Target, a DinB family protein: MSEHNWTAPQAQRVAINFSGGERAVLENMLDWQRDTLMMKCAGLNAAELKRTPLDHTGISLLGLVRHLADVELFWFRFNLDGEQVPGYYHTMERPDACFEGVAQADAGTDFANFTESVTISRQRASAHELDDQFPFPFGKGNSTLRWIYVHVIQEYARHNGHADLLREKIDGTTGE

Starting design, a 63-residue minibinder: MTYKEKKKLFKKLKYDYQMASFFYFHDGYYFDPDSSKKAKEFYKEARKAYNELVEKYPELLEE

This is the structural model for those sequences.
């Protein structure tokens, strides 16, 4: 596999919606977070995206892209619609494959998977209201679409903090 | 149990196990000791229930 000429696509954030209704604000913030991850990867080649430059961690930018593609699928397909499909990377046999499989990964495929996952997430979410309820495991009640939005935003915000540090270590680029 | 009932239970326990596995290994809960402990217990329970069903009815894996 050779990706010598491939680089991660350029990305720009959507404008922040400070004043929309609750659903619009949640959707906007999630898109802003999705765009942020793509911005932190933009212009890097596959080798750079696969680096794990933070001491004592196996976290790479490509690993984060893979992880968040699975996070999208897990919450917006598996939980929201009960769709029993395998994760893009996660299996019961290899639960950390999103990060552990990075060395052998094709970055172009991983970015295509992320883009697909986000597209499907938007489509599935559009069929539901914020207060619609979905099973939460072990009888701990139900998740709602509202909670799913908040939780996935939380996942991105934490991991975009990781991405900030990773990008800085790779090429000195700073900023949020 | 009828075949339909076995398949319904299989789908539910597989769903619970996959959800529990993802939750324990990748959700933000595993960075907090109390949440991590609850996630681990959920994972163990879901794994046990799934494994017991497929041990009893191995034909369920042949889809």
């Amino acid at each position: 596999m050779s990706e010598h000429n491939w680089t991660a696509p350029q990305a720009q954030r959507v404008a922040i919606n400070f004043s929309g209704g609750e659903r619009a604000v949640l959707e906007n913030m999630l898109d802003w977070q999705r765009d942020t991850l793509m911005m932190k990867c933009a212009g890097l080649n596959a080798a750079e995206l696969k680096r794990t430059p933070l001491d004592h961690t196996g976290i790479s930018l490509l690993g984060l892209v893979r992880h968040l593609a699975d996070v999208e699928l897990f919450w917006f397909r598996f939980n929201l619609d009960g769709e029993q499909v395998p994760g893009y990377y996660h299996t019961m046999e290899r639960p950390d494959a999103c990060f552990e499989g990075v060395a052998q990964a094709d970055a172009g495929t991983d970015f295509a998977n992320f883009t697909e996952s986000v597209t499907i997430s938007r489509q599935r979410a559009s069929a539901h209201e914020l207060d619609d309820q979905f099973p939460f495991p072990f009888g701990k009640g139900n998740s709602t679409l509202r909670w799913i939005y908040v939780h996935v935003i939380q996942e991105y915000a934490r991991h975009n903090g990781h991405a900030d540090l990773l990008r800085e270590k790779i090429d000195g680029t700073t900023g949020e | 149990m009828t075949y339909k009932e076995k398949k319904k239970l299989f789908k539910k326990l597989k769903y619970d196990y996959q959800m529990a596995s993802f939750f324990y290994f990748h959700d933000g809960y595993y960075f907090d000791p109390d949440s991590s402990k609850k996630a681990k217990e959920f994972y163990k329970e879901a794994r046990k229930a799934y494994n017991e069903l497929v041990e009893k009815y191995p034909e369920l894996l042949e889809e």

The target site combines helix residues, including Phe74, Trp75, Phe78 and His151, with loops spanning Gln84 to Asp96 and Phe136 to Gly139. The binder approaches mainly with its first helix. Below, residues numbered 67 or higher are the target's, and all lower numbers are the binder's. Structures and outcomes alike are computed predictions, untested by experiment. Each variant is compared with the working design, the best so far.

## Variant 1

Q: Could you advise whether F23V+F25A+F42M weakens or strengthens the binder's grip?

A: Neither; the predicted grip is essentially unchanged, so the starting design stays. In the first helix, Val23 loses phenylalanine's contact with target Trp75, while Ala25 still meets Pro95. In the second, Met42 keeps Phe138 but releases Pro137.

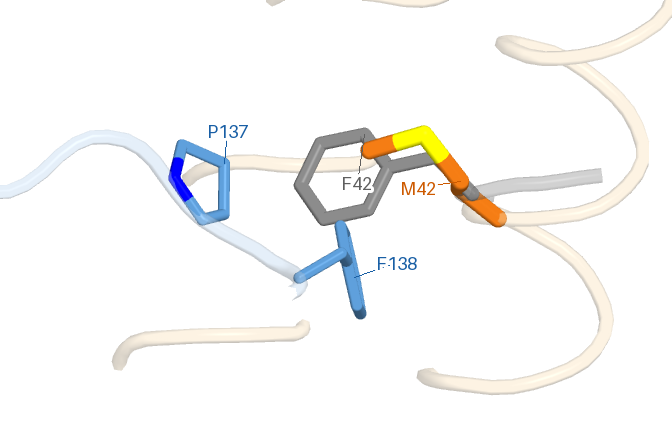
F42M, with the old side chain gray, the new one orange, and target Pro137 and Phe138 blue. Only one of the repeated predictions is pictured each time, with dashes for its possible hydrogen bonds; a bond that most other predictions lack is treated as absent in the text.

## Variant 2

Q: Claim: Q18G+F23T+D27Y binds better than the working design. Agree or disagree?

A: Disagree; it is predicted to bind worse. The original side chains touch target Phe78, Met92, Trp75 and His151. The variant cannot be placed reliably, and no single mutation can be blamed.

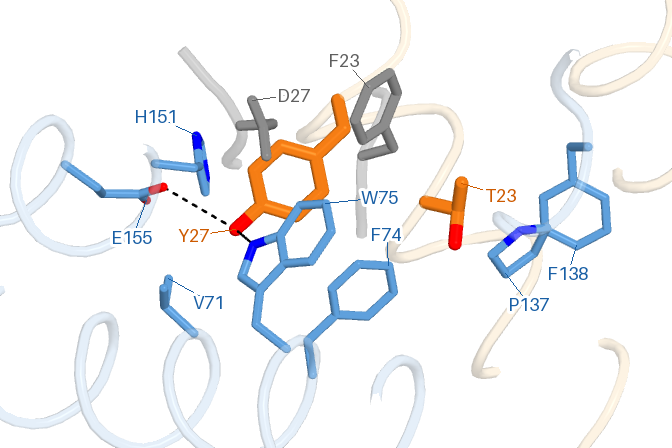
D27Y and F23T near target Phe74, Trp75 and His151.

## Variant 3

Q: I'm considering ordering D27E. Does it bind better or worse?

A: Better; predicted binding improves, and it becomes the working design. Glu27 keeps aspartate's hydrogen bond to target His151, adds one to Trp75 and rests against Phe74 and Trp75. The extra methylene probably supplies useful reach, despite the like charge of nearby Glu155.

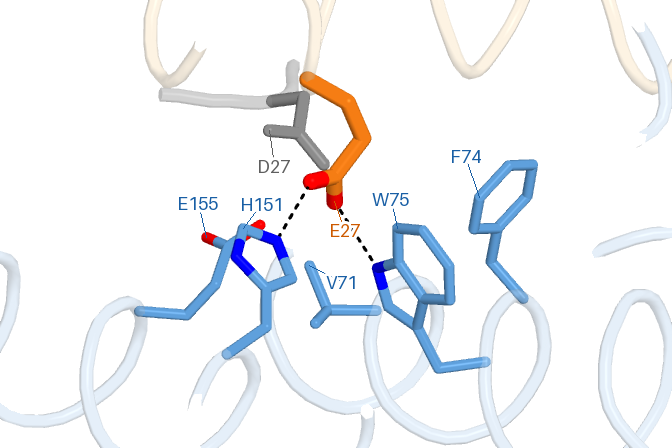
D27E with target Phe74, Trp75, His151 and Glu155.

## Variant 4

Q: Is F22A a stronger binder?

A: No, it is predicted to be weaker. The Phe22 ring nestles among target Asp70, Val71, Phe74 and His90. Alanine yields no dependable bound structure, suggesting that the ring is an anchor.

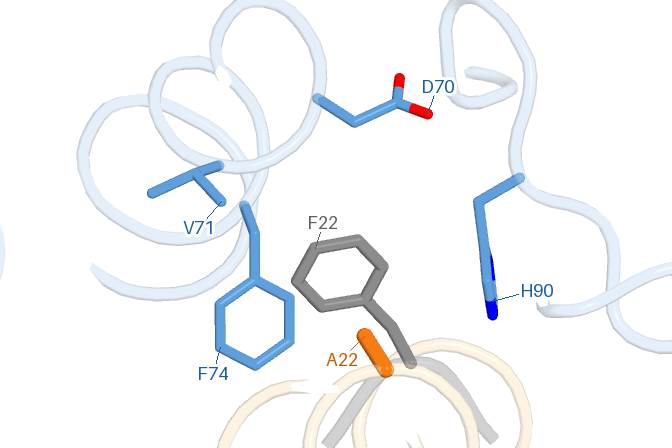
F22A with target Asp70, Val71, Phe74 and His90.

## Variant 5

Q: Should I be worried or hopeful about E27R?

A: Worried; binding is predicted to worsen. Arg27 finds no lasting partner, and the hydrogen bonds to target Trp75 and His151 vanish. A positive charge might seem suited to Glu155, but arginine cannot accept hydrogen bonds as glutamate does, which may explain the drop.

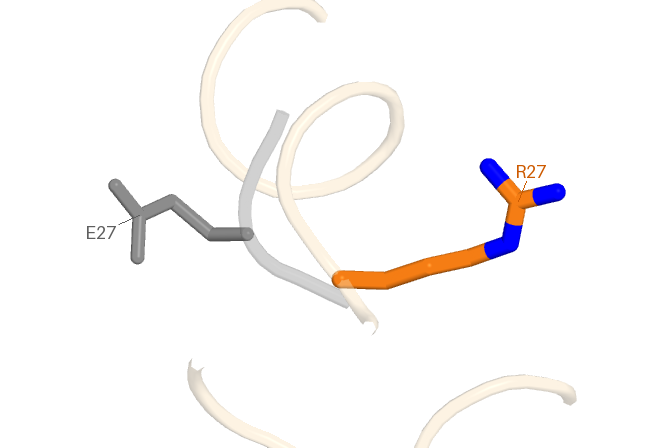
E27R with the old binder overlaid on the new pose, and no target residue near enough to draw.

## Variant 6

Q: Verdict on K38R?

A: Neutral in the prediction, and not kept. In the second helix, Lys38 only grazes target Lys140. Arginine makes fuller contact but brings positive charges together, effects that may cancel.

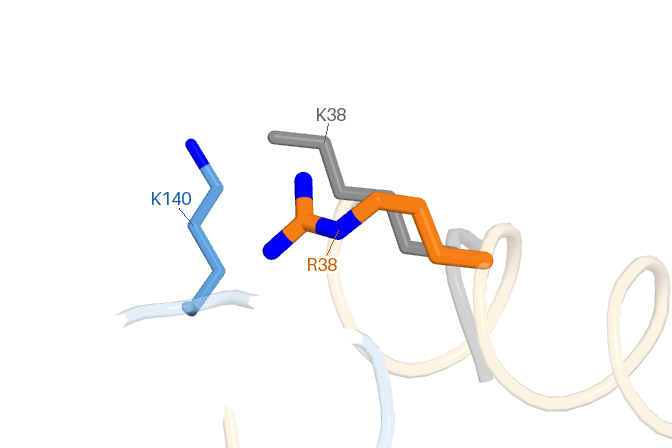
K38R beside target Lys140.

## Variant 7

Q: Could you tell me whether M19I weakens or strengthens the grip?

A: Neither; the modelled grip is about the same, so Met19 stays. Both hydrophobic side chains lie against target Phe74, Phe78 and Pro137, apparently doing the same job.

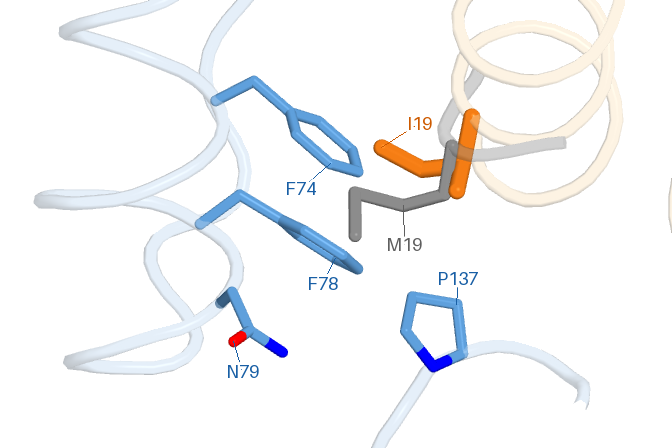
M19I with target Phe74, Phe78 and Pro137.

## Variant 8

Q: Claim: K11F+Y15M+F42E is a better binder. Agree or disagree?

A: Disagree; predicted binding is about equal, and nothing is kept. Phe11 leans on target Gln84, which lysine only brushes. Met15 reaches Val85 and Pro86 but lacks tyrosine's hydrogen bond to the Phe78 backbone, and Glu42 loses Pro137. Gains and losses may balance.

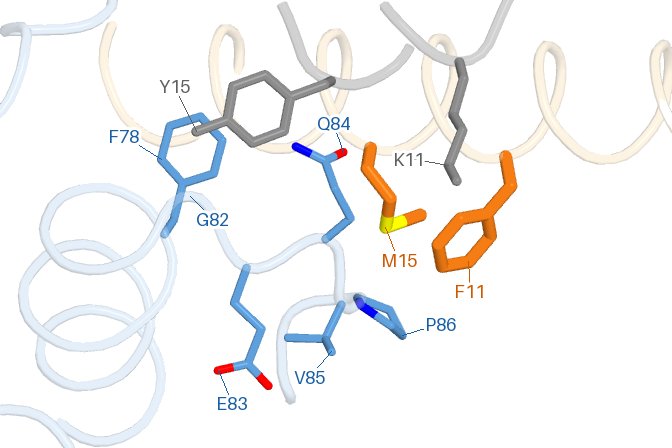
Y15M and K11F with target Phe78, Gln84, Val85 and Pro86.

## Variant 9

Q: I might order Y15L+H26Y+F31V. Does it bind better or worse?

A: Worse; predicted binding drops. Leu15 and Tyr26 forfeit hydrogen bonds to the target backbone at Phe78 and Pro95, respectively, and Val31, in the binder's loop, loses Trp147. Tyr26's broader packing apparently cannot compensate, though the individual effects are unresolved.

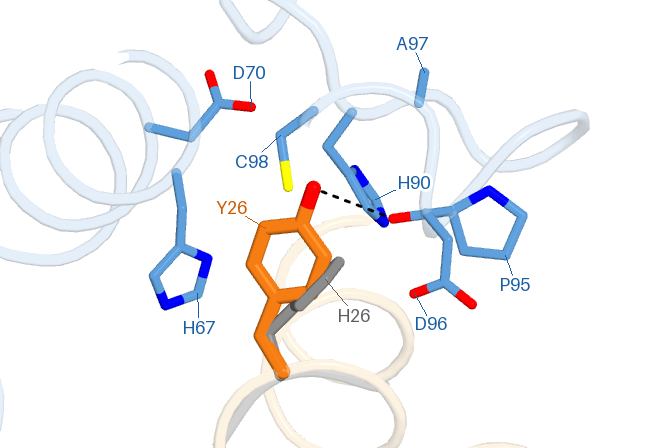
H26Y with target His67, Asp70, His90, Pro95 and Cys98.

## Variant 10

Q: Is Q18Y+M19N+F25H a stronger binder?

A: Yes, it is predicted to be stronger, and all three mutations carry forward. Gln18 touches target Phe78 and Met92; Tyr18 trades Phe78 for Pro86 and His90 and hydrogen-bonds to the backbone of Gly87 and His90. Asn19 exchanges Pro137 for Phe138, while His25 keeps Pro95. The new bonds plausibly help, but credit belongs to the set.

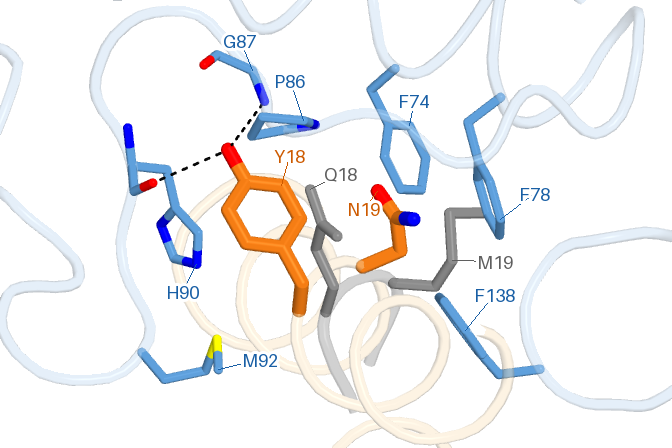
Q18Y and M19N with target Phe78, Pro86, Gly87, His90 and Phe138.

## Variant 11

Q: Should E27M leave me hopeful or worried about binding?

A: Worried; binding is expected to worsen. Met27 fits against target Val71, Trp75 and Glu155 without charge repulsion, but loses the hydrogen bonds to Trp75 and His151. Those bonds seem worth more than relieving the repulsion.

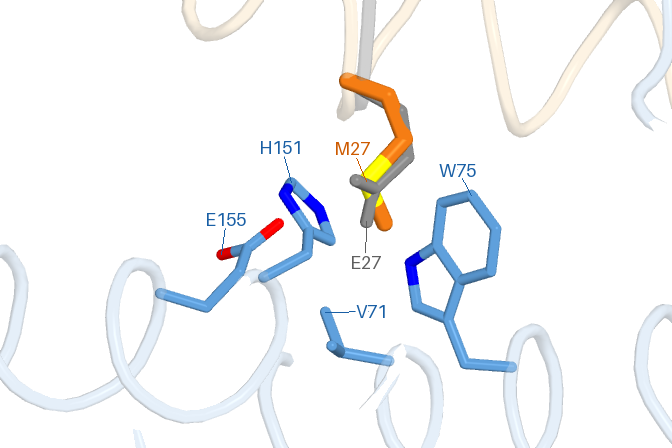
E27M with target Val71, Trp75, His151 and Glu155.

## Variant 12

Q: Verdict on Y17I?

A: Beneficial in the prediction, and kept. Both side chains touch target Met92, so the local contact does not explain the gain. Shifts elsewhere may contribute: binder Ser35 now hydrogen-bonds to the Phe138 backbone, and Glu27 meets Phe74.

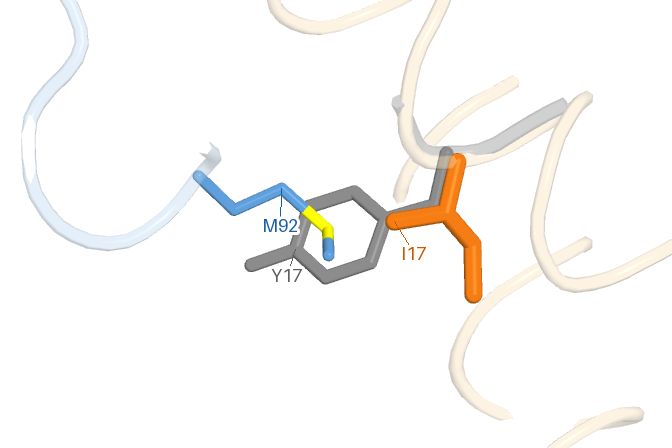
Y17I beside target Met92.

## Variant 13

Q: Could you advise whether F22W weakens or strengthens the grip?

A: It greatly weakens the predicted grip. Trp22 retains phenylalanine's partners and adds target His67, but binder Tyr15 loses Val85 and Pro86, and Lys11 loses Gln84. The larger ring may shift the helix away from that loop.

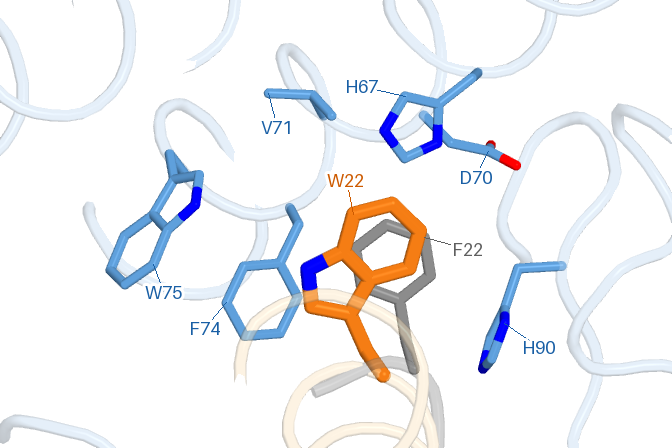
F22W with target His67, Asp70, Val71, Phe74 and His90.

## Variant 14

Q: Claim: Y30L binds better than the working design. Agree or disagree?

A: Disagree; predicted binding is far worse. Late in the first helix, Tyr30 spans target His151, Gln154, Glu155 and Arg158, hydrogen-bonding to the last. Leucine reaches only His151 and Gln154, presumably for lack of tyrosine's length and hydroxyl.

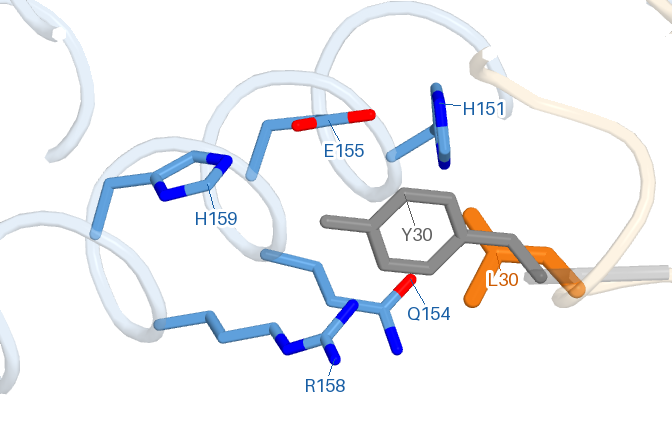
Y30L with target His151, Gln154, Glu155 and Arg158.

## Variant 15

Q: I'm deciding whether to order N19V. Does it bind better or worse?

A: Much worse; predicted binding falls sharply. Asn19 here touches only target Phe78. Valine adds Phe74, Pro137 and Phe138, while binder Tyr15 and Lys11 lose their contacts from Gln84 to Pro86. That rearrangement may be the cost; branching alone is a poor explanation, since isoleucine matches methionine in an earlier design.

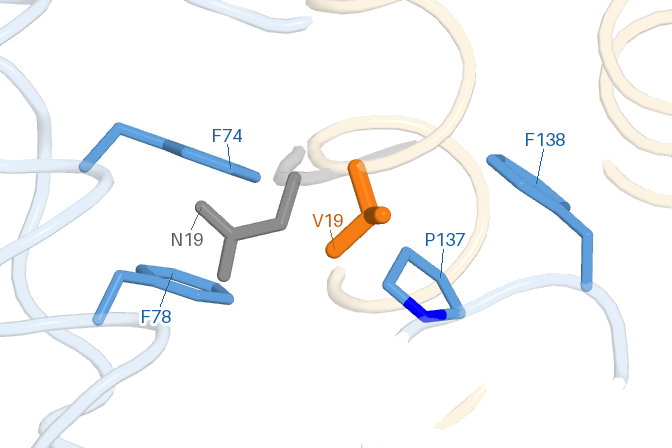
N19V with target Phe74, Phe78, Pro137 and Phe138.

## Variant 16

Q: Is K14F+D34E+F42I a stronger binder?

A: Yes, stronger as modelled, and it becomes the working design. Phe14 settles against target Met92, where lysine has no stable contact. In the second helix, Glu34 has no lasting partner and Ile42 preserves Pro137 and Phe138. Covering hydrophobic Met92 may help, but no variant isolates that effect.

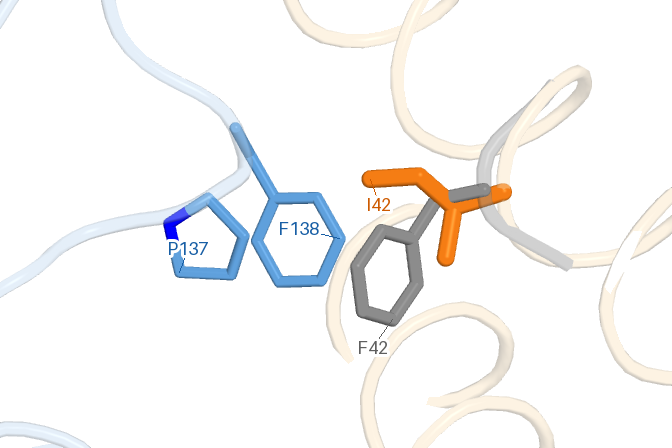
F42I with target Pro137 and Phe138.

## Variant 17

Q: Should I feel worried or hopeful about Y18Q+N19M+H25F?

A: Worried; restoring these starting residues is predicted to weaken binding. Gln18 only skims the target loop, losing the backbone bonds to Gly87 and His90. Met19 adds Phe74 and Phe25 keeps Pro95. This supports the earlier set without separating its members.

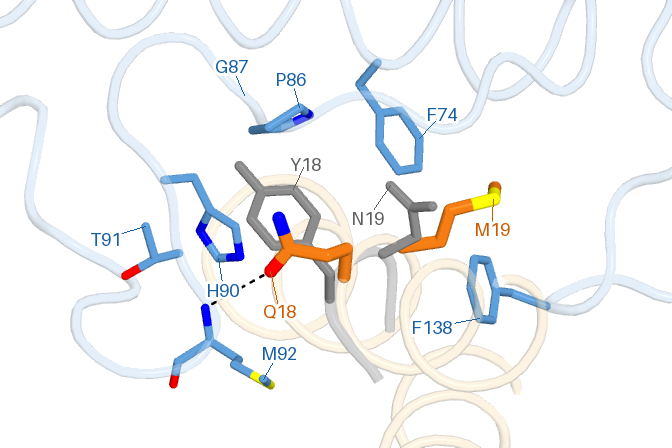
Y18Q and N19M with target Phe74, Pro86, Gly87 and His90.

## Variant 18

Q: Verdict on I17W+S35I+R47K?

A: Neutral as computed, and not kept. Trp17 still meets target Met92, and Lys47 makes no persistent contact. Ile35 replaces serine's hydrogen bond to the Phe138 backbone with packing against Phe136 and Phe138, possibly an even trade.

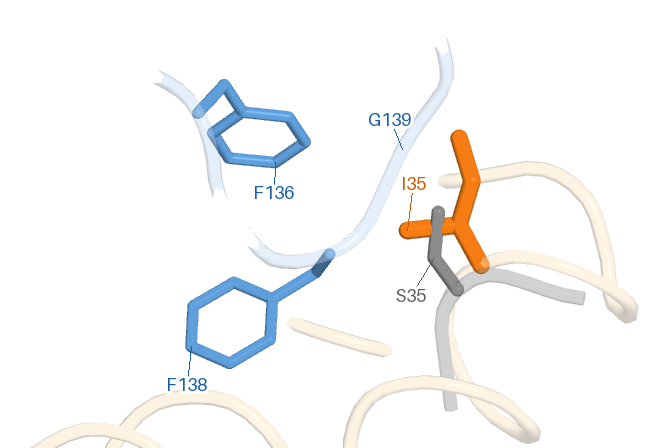
S35I with target Phe136, Phe138 and Gly139.

## Variant 19

Q: Could you tell me whether K12Q+Y15M+I17W weakens or strengthens the grip?

A: Neither; the predicted grip hardly changes, and the working design stays. Each position keeps its target partners: Gln12 brushes Gln84, Met15 lies along Gln84 to Pro86, and Trp17 touches Met92.

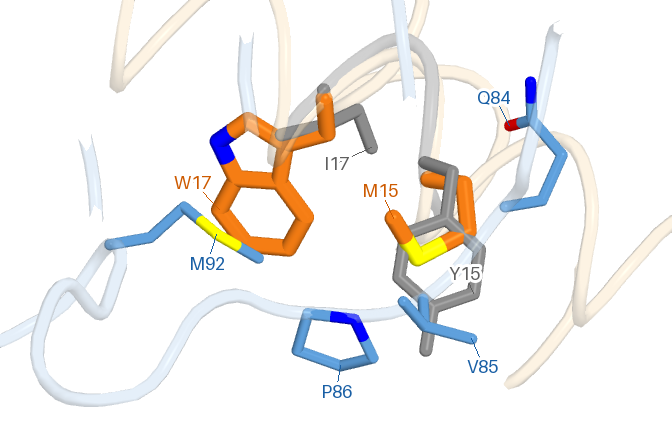
Y15M and I17W with target Gln84, Val85, Pro86 and Met92.

## What the target wants

The best design is variant 16: MTYKEKKKLFKKLFYDIYNASFFYHHEGYYFDPESSKKAKEIYKEARKAYNELVEKYPELLEE

It carries K14F+Y17I+Q18Y+M19N+F25H+D27E+D34E+F42I and is predicted to bind far better than the start, with a confidently modelled interface.

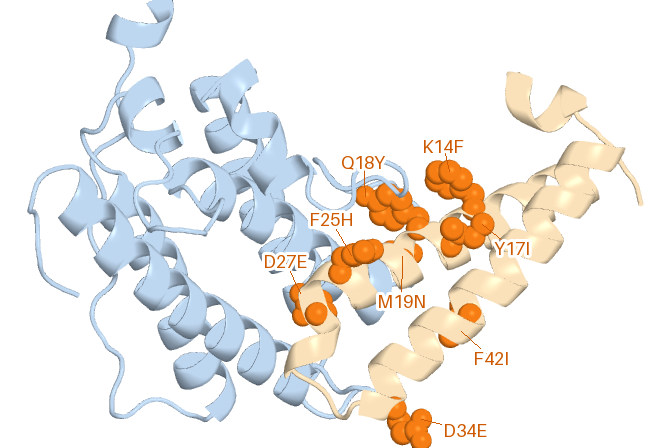
The final complex, with the target pale blue, the binder pale orange and side chains that differ from the start as orange spheres.

The predictions favor a first helix anchored by phenylalanine at 22, glutamate at 27 to hydrogen-bond with target Trp75 and His151, and tyrosine at 30 to reach Arg158. They also favor Tyr18, Asn19 and His25 as a set, with the tyrosine bonding to the target's loop backbone. Hydrophobic side chains at binder positions 14 and 17 cover target Met92, while the second helix lies against Phe138. Positions 15, 35, 38 and 42 appear more tolerant, though mostly judged from combined mutations.

The predictions argue against alanine or tryptophan at 22, arginine or methionine at 27, leucine at 30 and valine at 19. Extra packing is no reliable gain when it comes with lost hydrogen bonds or a looser hold on the target's Gln84 to Pro86 loop.